Scientist: A tyrosine is the only aromatic residue in the helical site on our target, a DUF4363 family protein from Paenalkalicoccus suaedae. The target sequence is: MLITIVLILSFSLYQSQKELDHQYSRALYQTVLATDQFATYLEDSPESNSNIEIYSLTVTNATRNVYGFNSDMSERNREYRELFSDYETAFIEFQEDNVSVEQLASTVRELHTKLMEDYESQ

The starting design, a minibinder of 91 residues, is: HSRMSERVRERLANVLRSVERAERQADDDDDEYYQELSQVRELLQYAIENGDEDAISEAIKELLEIARDTDNNDVMQQAVQALMYLPEVEQ

Predicted structure:
Amino acid sequence: MLITIVLILSFSLYQSQKELDHQYSRALYQTVLATDQFATYLEDSPESNSNIEIYSLTVTNATRNVYGFNSDMSERNREYRELFSDYETAFIEFQEDNVSVEQLASTVRELHTKLMEDYESQ
Amino acid sequence: HSRMSERVRERLANVLRSVERAERQADDDDDEYYQELSQVRELLQYAIENGDEDAISEAIKELLEIARDTDNNDVMQQAVQALMYLPEVEQ
Repeated sequence: MLITIVLILSFSLYQSQKELDHQYSRALYQTVLATDQFATYLEDSPESNSNIEIYSLTVTNATRNVYGFNSDMSERNREYRELFSDYETAFIEFQEDNVSVEQLASTVRELHTKLMEDYESQ
Repeated sequence: HSRMSERVRERLANVLRSVERAERQADDDDDEYYQELSQVRELLQYAIENGDEDAISEAIKELLEIARDTDNNDVMQQAVQALMYLPEVEQ
């Protein structure tokens, strides 16, 4: 009885952790895709500010999902917080005409590169 | 009223379906933006049926404001998904 209960709980915990790892990898990949899409748009098509905001919101939504899988105090979460904050600041500066579209594109591409490196290291 | 191309009409129909999903998610979560999403859905439906481009623009503007302001990430996801049908022509 007790040994069987322990085995069932251990298997359930393993399956739960495997599912969480899969969900995190998917969230990270979606953020890789969103940042690539946004960087590509900025590099190729600088003309529509409303489209730029739509792409930016897609990135913001994806990054919030990544935060949901990391503890607030983890080293990984602190690094992402800095990267995403730098991105958010650059976007605000772009909206205020203090940063060019080329500078924004570079910032988004750098974010994408870091996220891709992290995704590939899994 | 409408001179919209079939491609534009199809994309707006996709926007409408995603707004309907956002509205249902907001209702399920008792989200503060439920009523605003319902108003966006009604305005967008009217605008598409009548080819009213100014009403379409207003509905999209309101949807963008909701996506910008909501703290419910599931609602935000549906709203952003709806909005992403608009730039897809350029990809």

How does it sit on the target?

Colleague: The structures and outcomes all come from computational prediction, and no experiment confirms them. On the binder's third helix, L64 and R68 meet target E53. On its fourth, N73 hydrogen bonds to target N61 and N65, while M76, V80, L83 and M84 cover a strip that includes target I54, L57 and that tyrosine, Y55.

Scientist: The first candidate has R to V at binder position 68, where the arginine forms a salt bridge with target E53. What happens?

Colleague: It is predicted to destabilize the complex severely, and no reliable binding arrangement emerges. A short, nonpolar valine probably leaves the glutamate without a partner.

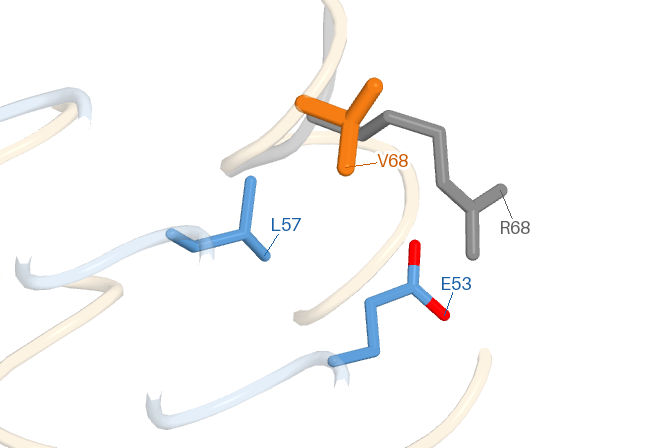
R to V at position 68 is overlaid on the earlier pose near target E53 and L57, with the old side chain gray, the new one orange and target residues blue. These views use one predicted model apiece and draw its polar contacts as dashes; a bond that most other predictions lack is treated as absent in the text.

Scientist: What about P to L at position 87? That proline in the fourth helix has no consistent contact with the target.

Colleague: This ranks higher and becomes the running best. The leucine lies against target N51 and Y55, extending the interface. Removing proline, which cannot donate a backbone hydrogen bond, may also steady the helix.

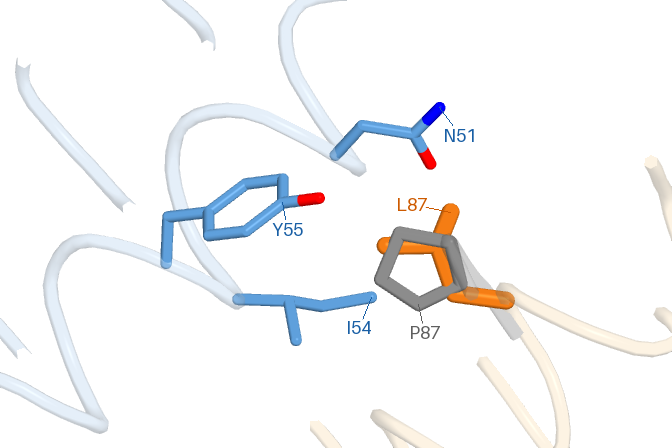
P to L at position 87 is shown with target N51, I54 and Y55.

Scientist: With L87 carried forward, take L to D at position 64. The binder's leucine rests against target E53.

Colleague: That underperforms badly in silico, with no dependable placement on the target. Aspartate removes hydrophobic surface and brings a negative charge toward a glutamate, so repulsion is a likely contributor.

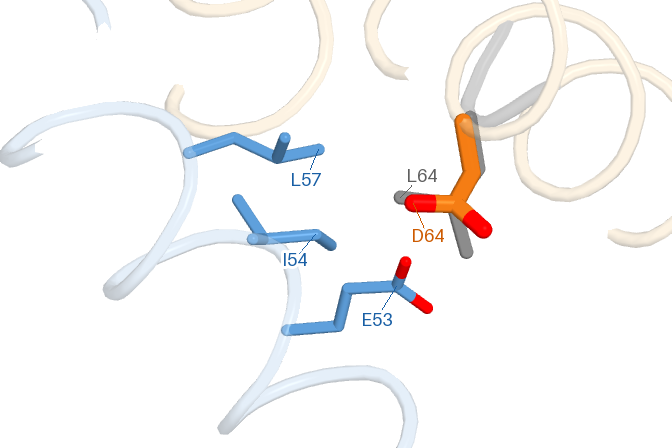
L to D at position 64 is overlaid on the earlier pose near target E53, I54 and L57.

Scientist: And Y to F at position 33, a binder loop residue with no lasting target contact?

Colleague: The ranking hardly moves, so Y33 stays. Phenylalanine also lies away from the target, where losing a hydroxyl seems to matter little.

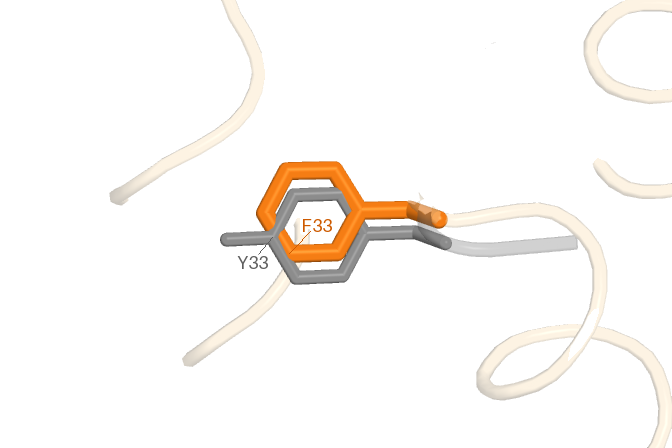
Y to F at position 33 is shown, with no target residue near enough to draw.

Scientist: Consider N to D at position 73. The asparagine hydrogen bonds to target N61, through backbone as well as side chain, and to N65. It also touches target R64.

Colleague: That mutation is expected to hurt, so N73 is kept. Aspartate forms a salt bridge with target R64 but loses the hydrogen bonds to N61 and N65. An amide can both donate and accept, whereas a carboxylate only accepts, and the new charge pair apparently fails to make up the difference.

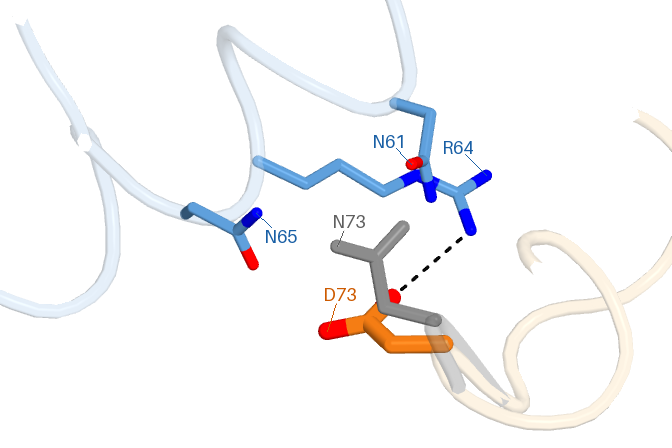
N to D at position 73 is shown with target N61, R64 and N65.

Scientist: How does L to R at position 87 fare, given that the leucine contacts target N51 and Y55?

Colleague: It ranks about level with the running best, which keeps its leucine. Arginine touches N51 but not Y55, while binder R68 gains packing against target E53. Position 87 may be exposed enough to accommodate a charge.

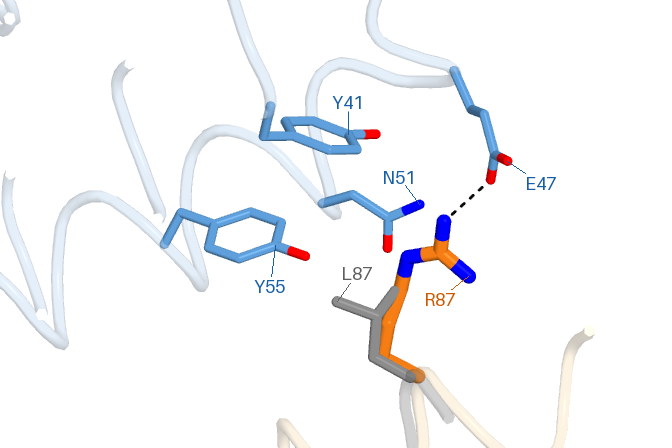
L to R at position 87 is shown with target Y41, E47, N51 and Y55.

Scientist: Here mutations come together: N to H at position 73, M to L at position 76 and M to K at position 84. N73 bonds to target N61 and N65, M76 covers target L57, T60 and N61, and M84 covers target I54 and Y55.

Colleague: The combination ranks far lower, and the prediction finds no convincing complex. It alters a hydrogen bonding residue, reshapes a packing residue and puts a charge by a hydrophobic patch. Any of those could be responsible.

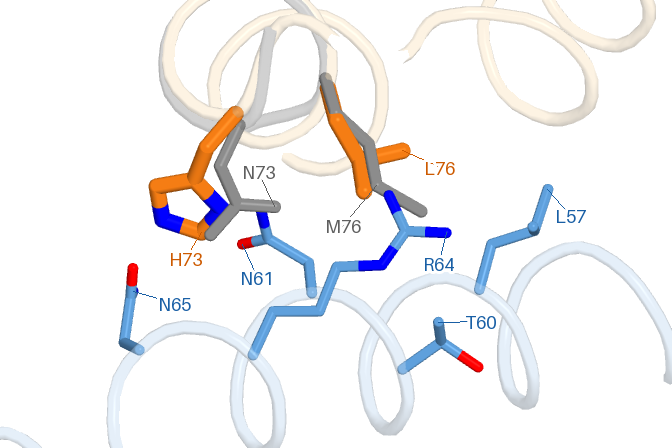
N to H at position 73 and M to L at position 76 are overlaid on the earlier pose near target L57, T60, N61, R64 and N65.

Scientist: Suppose the only mutation is M to F at position 76, replacing the methionine on target L57, T60 and N61.

Colleague: It underperforms the running best in silico and is set aside. The ring touches target L57, N61 and R64 but leaves T60. Binder N73 loses its hydrogen bonds to N61 and gains one to R64, and binder M84 picks up target T58. The rigid ring seems to shift its neighbors, at a net cost in this sequence.

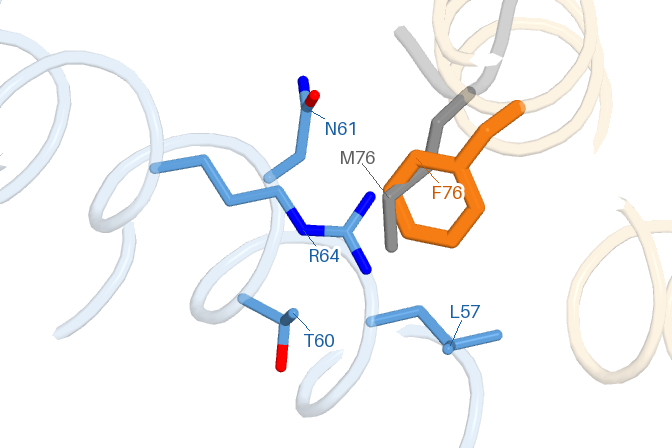
M to F at position 76 is shown with target L57, T60, N61 and R64.

Scientist: What if M to F at position 76 comes with K to E at position 61 and D to E at position 74? Of those binder residues, only M76 steadily touches the target, at L57, T60 and N61.

Colleague: The predicted effect is roughly neutral, and the running best stands. F76 now covers target L57, T60, N61 and R64, although N73 again loses its bonds to N61. Neither glutamate makes a steady target contact, so any compensation from them is presumably indirect.

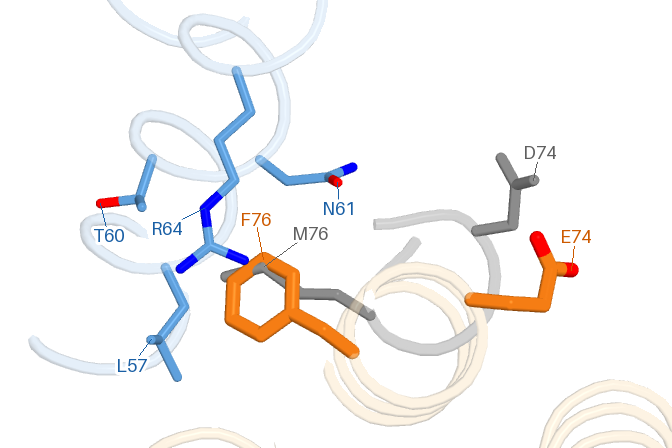
M to F at position 76 and D to E at position 74 are shown with target L57, T60, N61 and R64.

Scientist: Now pair M to F at position 76 with L to I at position 64 and Q to L at position 78. M76 has those same contacts, binder L64 touches target E53, and Q78 has no regular partner on the target.

Colleague: Together they are predicted to stabilize the complex, and all three enter the running best. I64 reaches target S50 and I54 as well as E53. F76 sits against target T60, N61 and R64, binder M84 gains target T58, and L78 stays off the interface. N73 loses its bonds to N61 here too, so those are not indispensable. Isoleucine's wider contact is a plausible source of the gain, but no candidate isolates it.

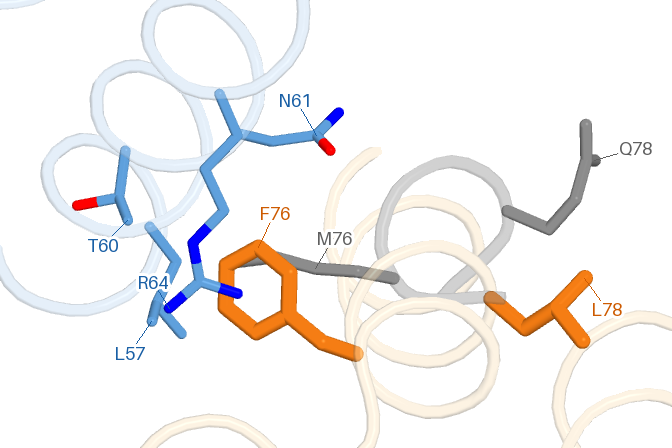
M to F at position 76 and Q to L at position 78 are shown with target L57, T60, N61 and R64.

Scientist: On that background, what does Q to V at position 91 do? The glutamine ends the binder and has no stable target contact.

Colleague: The ranking is essentially unchanged, and Q91 remains. Valine finds no steady contact either, as might be expected at a loose chain end.

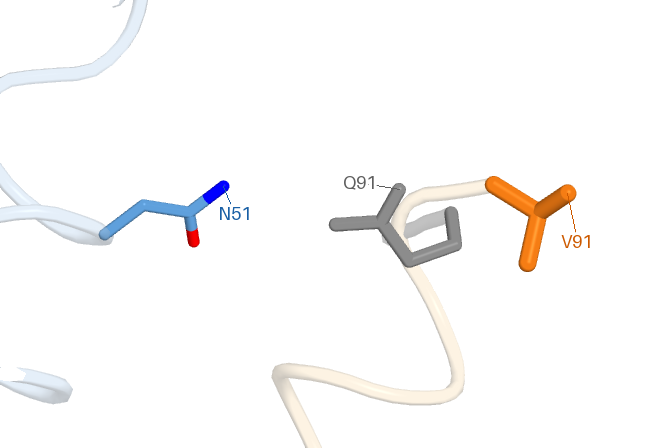
Q to V at position 91 is shown with target N51.

Scientist: Take A to S at position 67, F to W at position 76 and L to Q at position 87. A67 touches target L57, F76 touches target T60, N61 and R64, and L87 now touches target N51, I54 and Y55.

Colleague: This set is expected to hurt greatly, leaving no trustworthy docked structure. Serine and glutamine add polarity beside hydrophobic target residues, and tryptophan may be too bulky. Their separate effects cannot be read from this candidate.

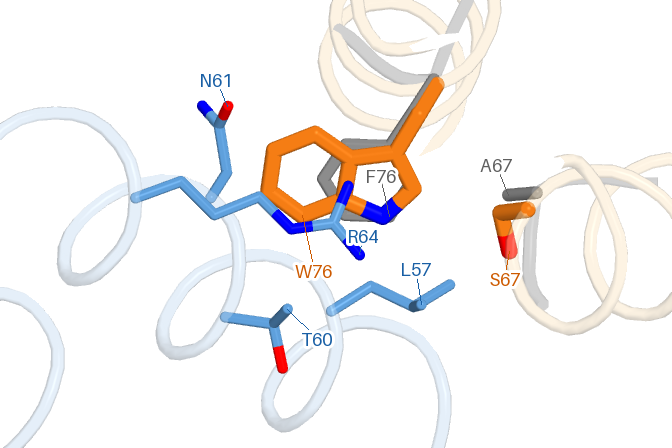
F to W at position 76 and A to S at position 67 are overlaid on the earlier pose near target L57, T60, N61 and R64.

Scientist: What about V to N at position 80? The valine nestles against target L57, T58 and N61.

Colleague: The candidate ranks far lower, and its placement on the target becomes uncertain. V80 lies in the middle of the interface, where an amide would probably give up water without finding enough hydrogen bonds in return.

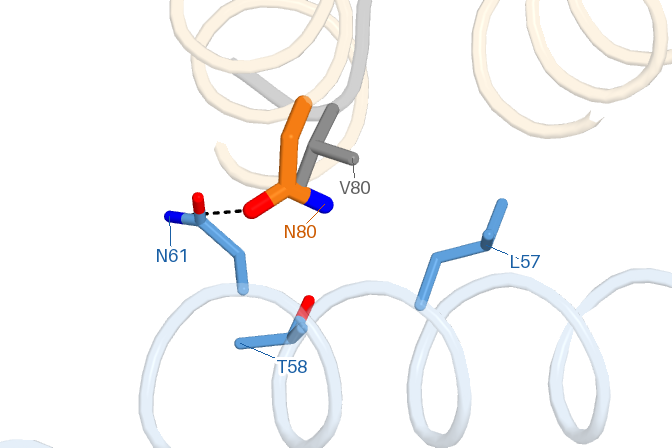
V to N at position 80 is overlaid on the earlier pose near target L57, T58 and N61.

Scientist: And I to L at position 60, in the binder's third helix? That isoleucine only grazes target I54.

Colleague: It is predicted to destabilize the complex sharply, with no credible binding mode. So faint a contact doesn't explain the result. The different branching might disturb the binder's own packing, but that is a guess.

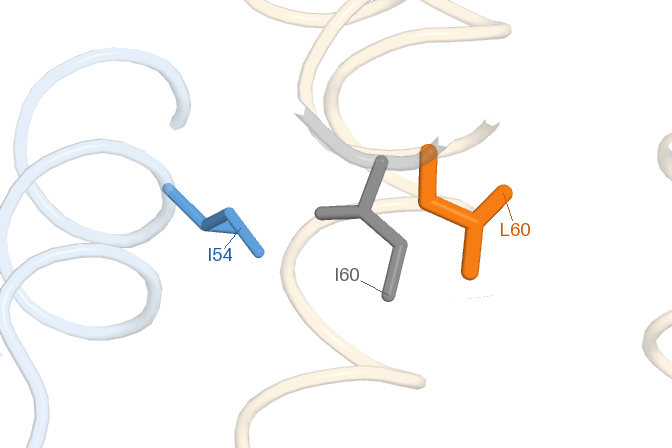
I to L at position 60 is overlaid on the earlier pose near target I54.

Scientist: How about L to F at position 87, where leucine meets target N51, I54 and Y55?

Colleague: Phenylalanine underperforms in silico, so leucine stays. The ring keeps those partners, but binder V80 and M84 both lose contact with target T58. It may nudge the helix away farther along.

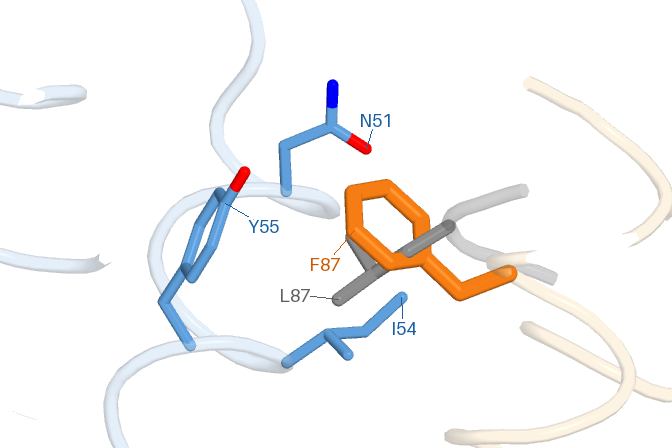
L to F at position 87 is shown with target N51, I54 and Y55.

Scientist: Consider F to E at position 76. The ring lies against target T60, N61 and R64.

Colleague: That is expected to hurt a great deal, and no well-defined complex is predicted. Although target R64 offers a positive charge, the position apparently needs the nonpolar surface that methionine or phenylalanine supplies.

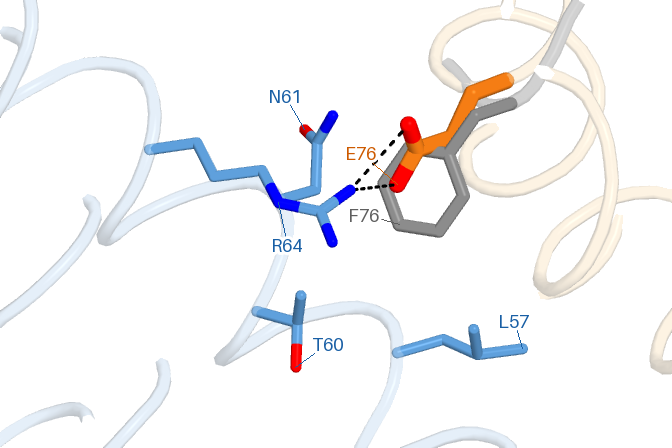
F to E at position 76 is overlaid on the earlier pose near target L57, T60, N61 and R64.

Scientist: What comes of R to Y at position 68, L to H at position 87 and E to R at position 90? R68 pairs with target E53, L87 contacts target N51, I54 and Y55, and E90 just brushes target S48 and N51.

Colleague: They rank about even with the running best and are not carried forward. Y68 hydrogen bonds to E53 and lies against it and target L57. H87 keeps leucine's partners and adds hydrogen bonds to N51 and Y55. R90 has no steady contact, and binder V80 loses target T58. Tyrosine may stand in for arginine because, unlike valine, it can still bond to the glutamate, though the other mutations could mask a cost.

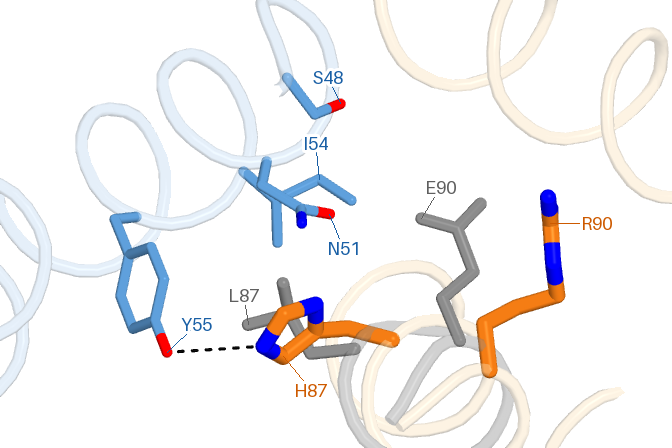
L to H at position 87 and E to R at position 90 are shown with target S48, N51, I54 and Y55.

Scientist: And L to Y at position 86? This leucine in the fourth helix makes no sustained target contact.

Colleague: It outperforms the running best in silico and takes its place. The tyrosine reaches target I54, probably because its longer side chain spans a gap that leucine cannot.

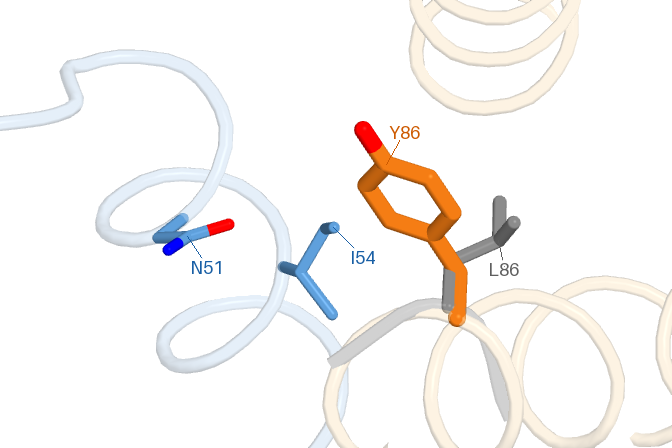
L to Y at position 86 is shown with target N51 and I54.

Scientist: Which design comes out best overall?

Colleague: That one. It carries I64, F76, L78, Y86 and L87, ranks far higher than the start and has a confidently predicted interface. Its sequence is: HSRMSERVRERLANVLRSVERAERQADDDDDEYYQELSQVRELLQYAIENGDEDAISEAIKELIEIARDTDNNDVFQLAVQALMYYLEVEQ

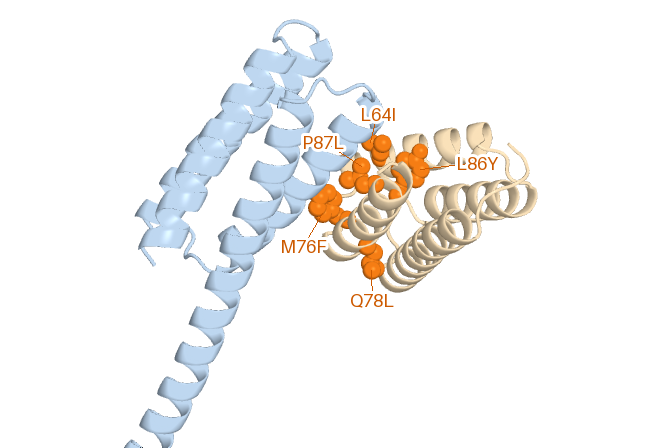
The whole final complex is shown with the target pale blue, the binder pale orange and the side chains that differ from the start as orange spheres.

Scientist: So what does this target want from a binder?

Colleague: The predictions favor a largely nonpolar face along its helix. Binder I64, L83, Y86 and L87 gather around target I54, with L87 also covering N51 and Y55. Binder A67 and V80 meet target L57, and V80 and M84 meet T58. Position 76 suits a large hydrophobic residue against target T60, N61 and R64, although phenylalanine is favored only alongside I64 and L78.

Around that face, they favor polar partners: a long hydrogen bond donor such as R68 for target E53, and the amides N73 and Q77, which bond to target R64 and N65 in the final model. Position 87 tolerates arginine, but phenylalanine and proline both rank below leucine there. The predictions argue against acidic residues at binder positions 64, 73 and 76, valine at 68, asparagine at 80, and even the seemingly mild exchange of isoleucine for leucine at 60.